# Editing a nanobody against a Lacticaseibacillus LSM domain protein

The target was an LSM domain-containing protein from Lacticaseibacillus, possibly just one domain of it. The site combined exposed strands with neighboring loops and helices rich in acidic residues.

Target sequence: MNLDKYLFKNVRLTFSDGQILVGYIDDVTEAYDNENNEQSMTIIPAEGSLKGRPVEVFKSEIETVS

Starting nanobody (VHH), numbered sequentially along the chain: DVQLVESGGGLVQAGGSLGLSCAASGTIYRIYGMGWYRQAPGKQREMVATSFSEDNTKYADSAKGRFTISRDNAKNTVYLQMNSLKPEDTAVYYCNYRLPVSPYMKLIYWGQGTQVTVSS

The two are predicted to dock like this:
């Protein structure tokens, strides 16, 4: 899964424990810039306790993107 | 809640040096990473340097050999020493802190930015 295609899009993320995060992707960090050599992206949640706050999630933690 | 305050920006001639600092206020239990980013007018914000630990740092190619990130964990402060500055380094420089809020998510705090202007 290449996270670049989600940049500047509204997405629904699911995690392996069933948690869901819905929001806008305002940045994708390439693997060579991250500690563990994997992509991450910044999501701005549309709802919930973190609404409007930039949150970094790593590729390996994401089960699905839709 | 955490607030970040940058300082050290300003006007400098090409070939000169500047030191930036960014201090976090508030109660901070754990920090995943501290970084410096920059944004020139009409361009995307880009990473300059990120410290994940004292022994694990990443630099953009444009910064390698000229810029040094360092941190003082006791003061929750990150520094960027910029040497051999060039006009293309002109930008607003932002610090950020990444704090774990769950196994999956890190909340990103951004400073307000400090202007660095390098004249030829």
């Amino acid at each position: 899964m290449n996270l670049d295609k989600y940049l500047f899009k509204n997405v629904r993320l699911t995690f392996s424990d069933g948690q869901i995060l819905v929001g806008y992707i305002d940045d994708v960090t390439e693997a060579y810039d991250n500690e563990n050599n994997e992509q991450s992206m910044t999501i701005i949640p549309a709802e919930g306790s973190l609404k409007g706050r930039p949150v970094e999630v790593f590729k390996s933690e994401i089960e699905t993107v839709s | 809640d955490v607030q970040l305050v940058e300082s050290g920006g300003g006007l400098v001639q090409a070939g000169g040096s500047l030191g930036l600092s960014c201090a976090a206020s508030g109660t901070i239990y754990r920090i995943y990473g501290m970084g410096w980013y920059r944004q020139a007018p009409g361009k995307q914000r880009e990473m300059v340097a990120t410290s994940f630990s004292e022994d694990n740092t990443k630099y953009a190619d444009s910064a390698k050999g000229r810029f040094t990130i360092s941190r003082d964990n006791a003061k929750n402060t990150v520094y960027l020493q910029m040497n051999s500055l060039k006009p293309e380094d002109t930008a607003v420089y932002y610090c950020n802190y990444r704090l774990p809020v769950s196994p999956y998510m890190k909340l990103i705090y951004w400073g307000q930015g400090t202007q660095v202007t390098v004249s030829s």

All structures and binding effects here were computed rather than measured, and they may be mistaken.

In the starting model, the binder's CDR3 lay along target residues R53 to E56, while CDR1 and CDR2 met the loop around target E35. Each variant was built from and compared with the best design so far, called the reference. Edits were carried forward only where stated.

## Y104W

Predicted binding after Y104W was sharply reduced. This CDR3 tyrosine had rested against target F15, D17 and E61 and hydrogen-bonded to D17. With tryptophan, the binder could not be placed reliably. The larger ring may have fitted poorly or been unable to reproduce that bond.

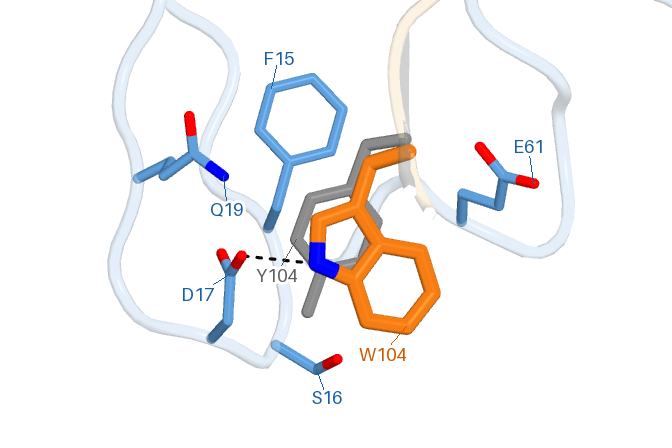
Y104W beside target F15, D17 and E61, with the old side chain gray, the new one orange and target residues blue. The close-ups each come from a single predicted structure, whose polar contacts are dashed; the text goes by what most predictions agree on, which may be fewer bonds.

## K58L and R98Y

Taken together, K58L and R98Y appeared to strongly disfavor binding in the model. K58 in CDR2 had touched target N34, and R98 in CDR3 had formed a salt bridge with target E56. No dependable complex emerged. Removing two positive charges from beside an acidic surface was a plausible cause.

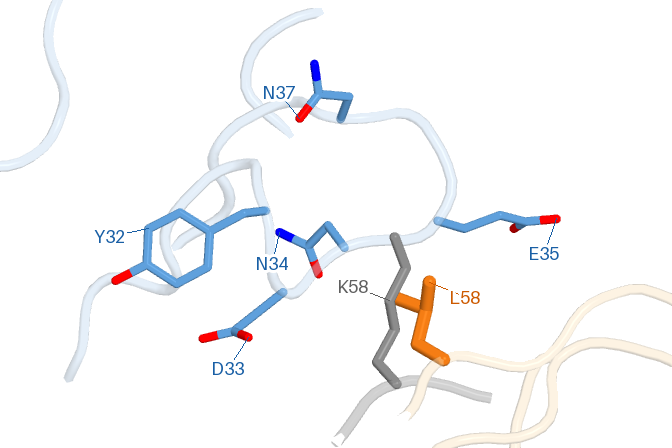
K58L near target D33, N34, E35 and N37.

## Y32L and K106P

The computed effect of Y32L with K106P was strongly negative. The binder's Y32, in CDR1, had hydrogen-bonded to target E35, and K106 in CDR3 had shared a backbone hydrogen bond with target E56. Both had leaned on target F58. The variant's placement was uncertain, but leucine lacks a hydroxyl and proline a backbone NH, so either edit could have broken a bond.

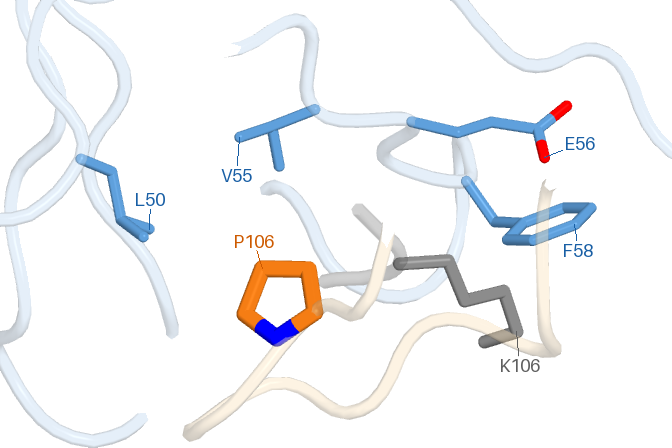
K106P beside target V55, E56 and F58.

## Y109D

Y109D probably impaired binding severely, according to the prediction. The CDR3 tyrosine had hydrogen-bonded to target R53. Although aspartate complements arginine in charge, no convincing binding arrangement remained, suggesting that tyrosine's reach or ring mattered more.

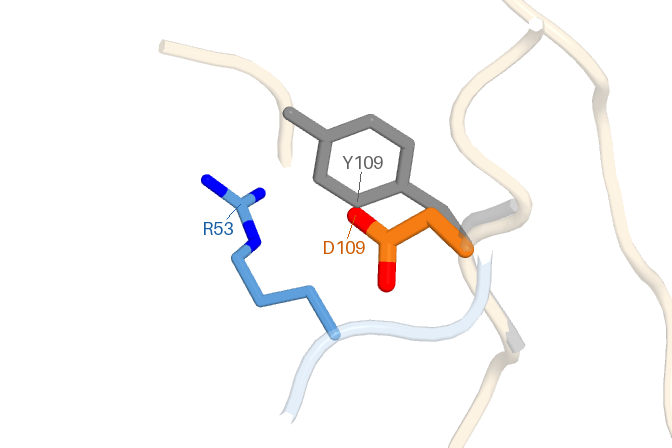
Y109D next to target R53.

## R98K

Once R98K was made, the modelled interaction was strengthened. Lysine kept both the packing and the salt bridge that this CDR3 arginine had made with target E56, so the contacts did not explain the gain. R98K was carried into the new reference.

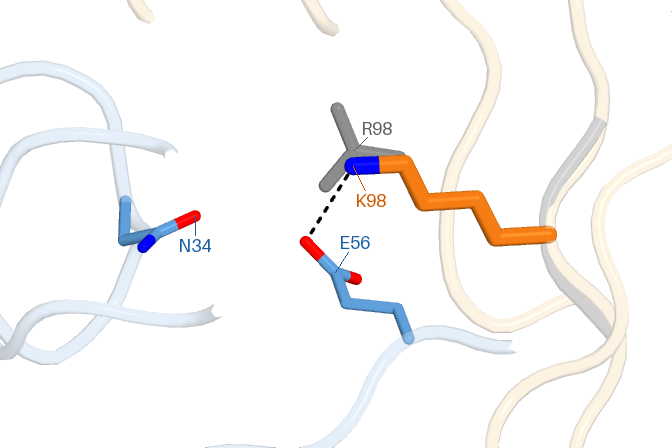
R98K near target N34 and E56.

## V101K and P103K

V101K with P103K raised a flag for a large predicted affinity loss. In CDR3, V101 had only grazed target L50, and P103 target E61. The variant had no trustworthy placement. With so little direct contact at stake, a disturbed loop shape was one possible explanation.

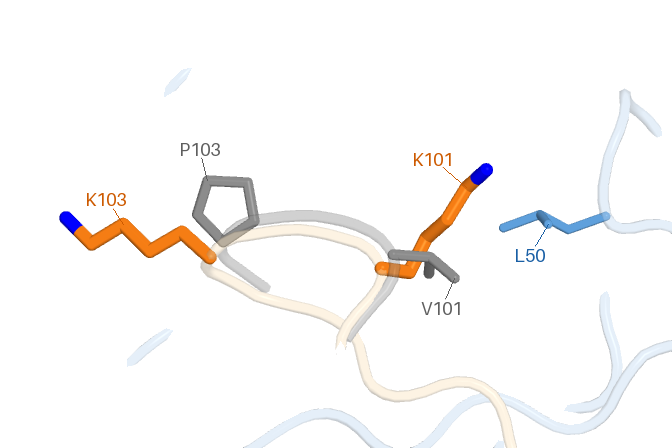
V101K and P103K with target L50.

## F52N and I108L

Modelled binding after F52N and I108L was much weaker. In CDR2, N52 still touched target E35 but lost the phenylalanine's contact with target N34. In CDR3, L108 kept all of isoleucine's contacts with target T42, P54 and E56. Binder K58 and M105 gained contacts, but binder Y32 and N56 lost their hydrogen bonds to target E35. That hinted at trouble around position 52, though neither edit was isolated.

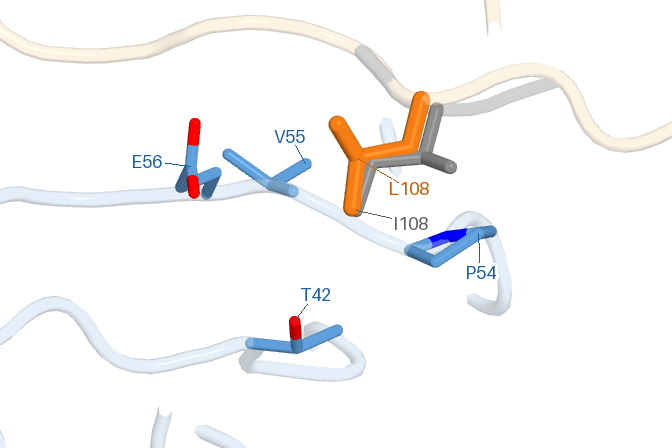
I108L against target T42, P54 and E56.

## P103A and I108V

As a pair, P103A and I108V appeared to disfavor predicted binding, though less severely than the earlier losses. In CDR3, A103 made no lasting contact, while V108 kept the backbone bond to target P54 but no longer reached target T42. Binder Y32 and L107 also lost packing, while K58 gained some. The shorter valine may have left the strand surface less well covered.

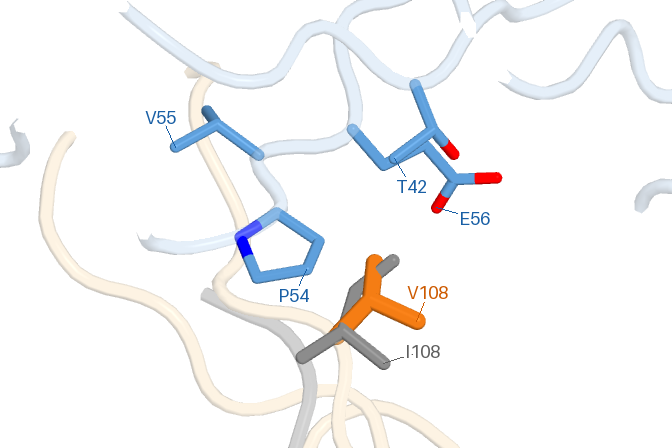
I108V against target T42, P54 and E56.

## Y32K and Y109D

The predicted effect of Y32K with Y109D was heavily negative. Binder K32 lost the tyrosine's contacts with target E35 and F58. D109 did form a salt bridge with target R53, but the binder's framework D1 lost its own, so one bridge apparently just replaced another. Y109D had already fared badly alone, leaving the cost of Y32K unclear.

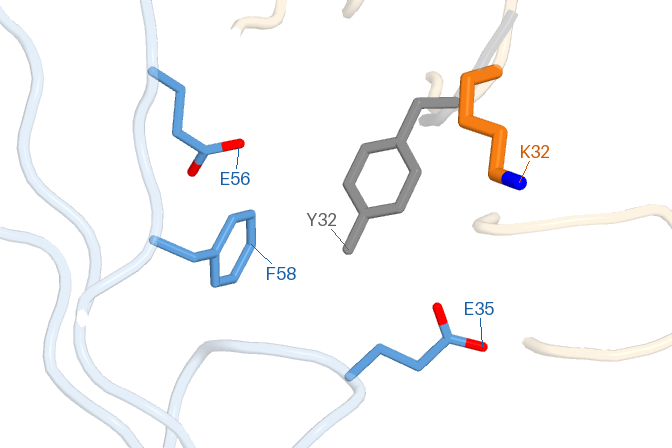
Y32K near target E35, E56 and F58.

## V101N

V101N probably weakened binding a great deal, going by the model. Valine had merely brushed target L50, yet with asparagine the complex could not be modelled with confidence. That light contact hardly explained the loss, but a branched, nonpolar side chain might have helped shape CDR3.

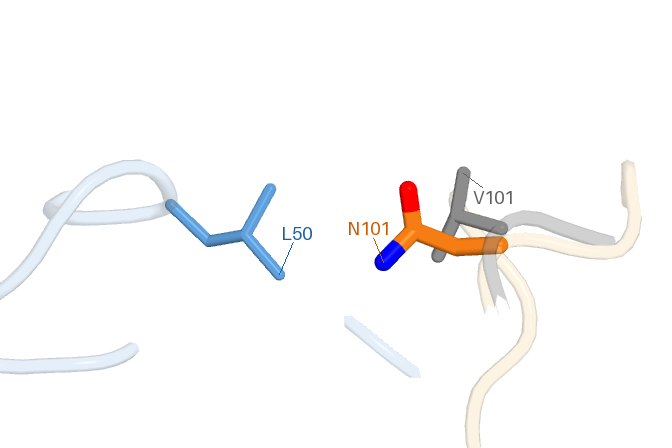
V101N near target L50.

## F52K and N56R

Once F52K and N56R were made in CDR2, the computed interaction was badly undermined. K52 touched only target E35, and R56 lost asparagine's hydrogen bond and packing there. Binder Y32 also let go of target E35 and F58. Positive charge seemed a poor substitute for close fit, even at an acidic loop.

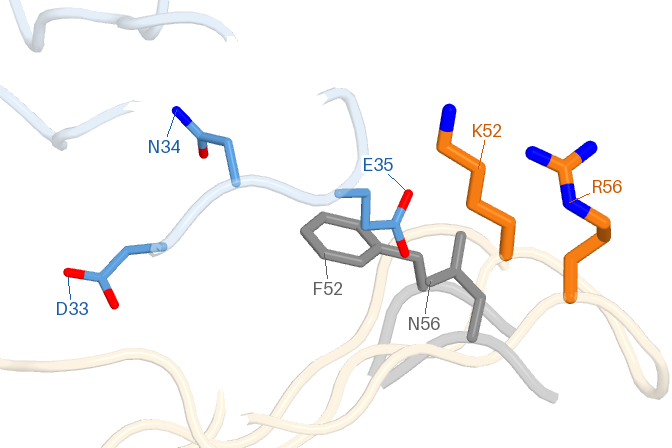
F52K and N56R beside target D33, N34 and E35.

## Y32N and Y104P

Y32N with Y104P was flagged for a steep drop in predicted affinity. Binder N32 had no stable contact, and P104 still touched target F15 and E61 but lost D17. New hydrogen bonds from binder K58 and S102 apparently could not make up for two missing tyrosines.

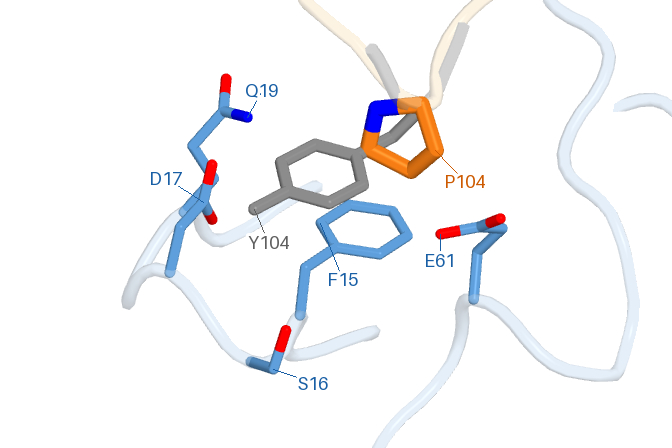
Y104P beside target F15, D17 and E61.

## M105G and I108A

Expected binding after M105G and I108A fell sharply. In CDR3, M105 had covered the hydrophobic target residues L21, L50 and V55, while I108 had lain against target T42, P54 and E56. No reliable complex was found, plausibly because both edits stripped away nonpolar packing. Glycine may also have loosened the loop.

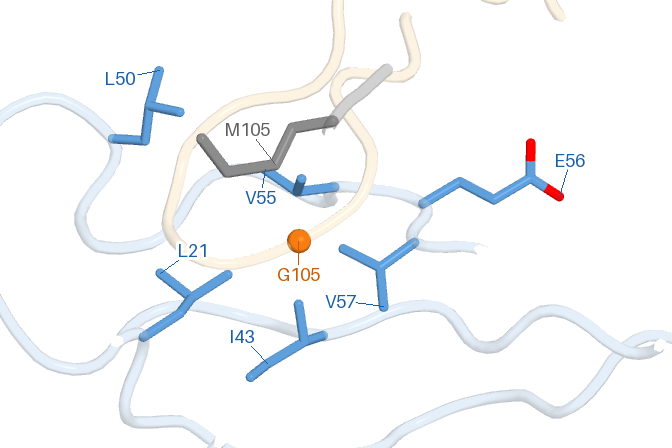
M105G near target L21, L50 and V55, with the variant laid onto the earlier design's pose.

## K58Y and Y104N

In combination, K58Y and Y104N appeared to disfavor modelled binding greatly. Binder Y58 traded lysine's hydrogen bond to target N37 for packing on target E35 and a bond to its backbone. N104 hydrogen-bonded to target D17 and Q19 but no longer packed against D17. The extra bond may have been worth less than the lost ring at 104 or charge at 58.

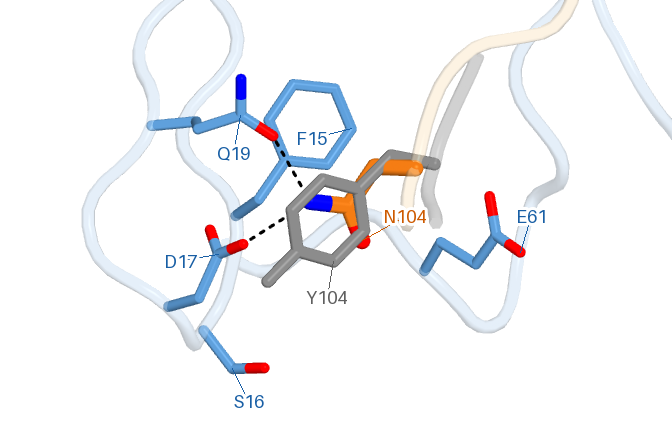
Y104N among target F15, D17, Q19 and E61.

## P103S and L107F

The effect of P103S with L107F on predicted binding was deeply negative. L107 in CDR3 had nestled against target L50 and R53, whereas P103 had scarcely met the target. The variant could not be positioned with any certainty. Phenylalanine might have crowded its neighbors, or serine might have relaxed a turn held by proline.

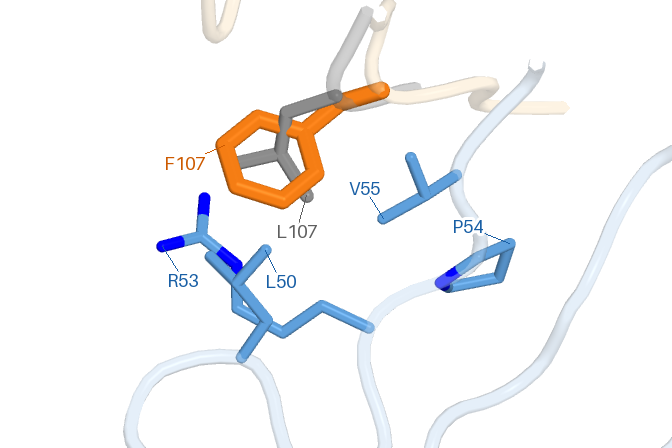
L107F near target L50, R53 and V55.

## E54S and N56I

E54S with N56I probably improved binding, as computed. In CDR2, E54 had made no steady contact, whereas S54 hydrogen-bonded to target E35. I56 gave up asparagine's bond to that glutamate but still packed against it. Serine may thus have taken over the bonding role while removing a negative charge near an acidic loop. Both edits joined the reference, their separate contributions unknown.

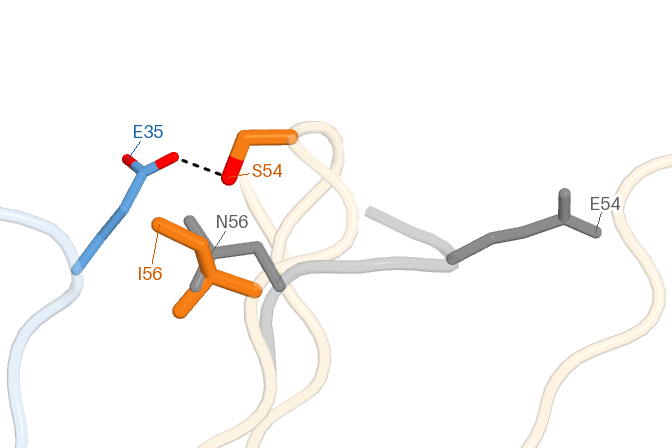
E54S and N56I around target E35.

## G33A and F52W

Once G33A and F52W were made, the predicted interaction was stronger. A33 in CDR1, like the glycine before it, had no persistent target contact. W52 kept the packing on target N34 and E35 and extended it to D33, while binder K58 gained contacts with target N34. The broader ring may have covered the loop better, and alanine may have steadied CDR1. Both edits were kept in the reference.

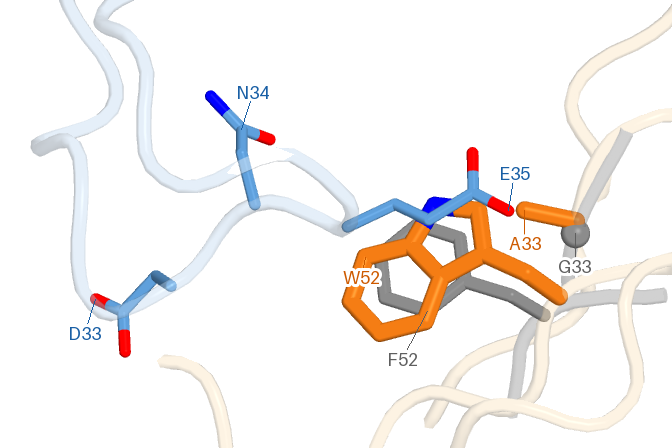
G33A and F52W with target D33, N34 and E35.

## W52V and Y104F

W52V with Y104F drew a flag for a major loss of computed affinity. V52 reached only target E35, and binder S54 and I56 lost their contacts with that residue, though new framework contacts appeared. F104 kept tyrosine's packing but could not hydrogen-bond to target D17. Either the smaller CDR2 surface or the missing hydroxyl could have been responsible.

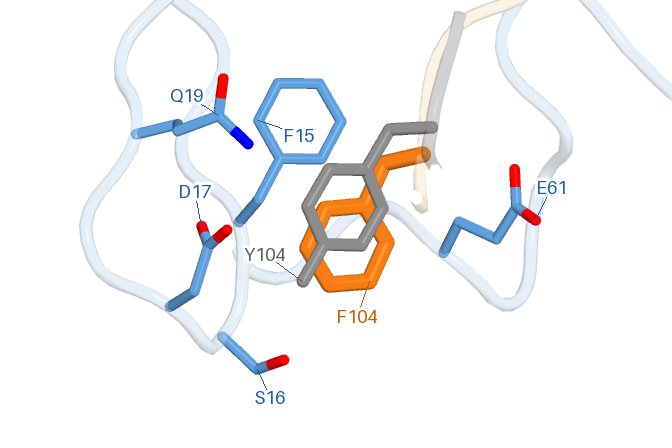
Y104F beside target F15, D17 and E61.

## The resulting design

The best design carried G33A, F52W, E54S, N56I and R98K. It was predicted to bind far better than the starting nanobody, and its interface was modelled with confidence.

Final sequence: DVQLVESGGGLVQAGGSLGLSCAASGTIYRIYAMGWYRQAPGKQREMVATSWSSDITKYADSAKGRFTISRDNAKNTVYLQMNSLKPEDTAVYYCNYKLPVSPYMKLIYWGQGTQVTVSS

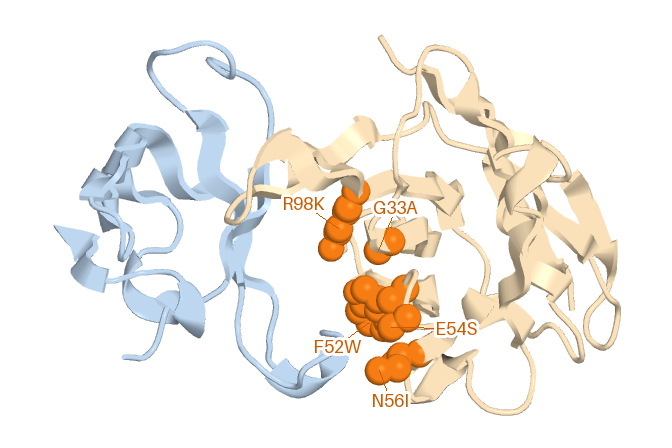
The whole final complex, with the target pale blue, the binder pale orange and the side chains that differ from the start as orange spheres.

## What this target wants from a binder

The predictions favored a CDR3 that paired its backbone with target E56 and P54 through K106 and I108. Around that pairing, they favored nonpolar side chains at binder 101, 105, 107 and 108, proline at 103, and lysine over arginine at 98, facing target E56. Tyrosines at binder 32, 104 and 109 supplied hydrogen bonds to target E35, D17 and R53, respectively.

At target D33 to E35, the favored combination was a broad aromatic at binder 52, a small hydrogen-bond donor at 54 and a nonpolar residue at 56, alongside binder A33 and K58. Many of these preferences came from paired edits, so they were less certain individually.

The predictions argued against replacing the interface tyrosines, shrinking position 52 or the hydrophobic CDR3 side chains, and adding a charge merely because the opposite charge lay nearby.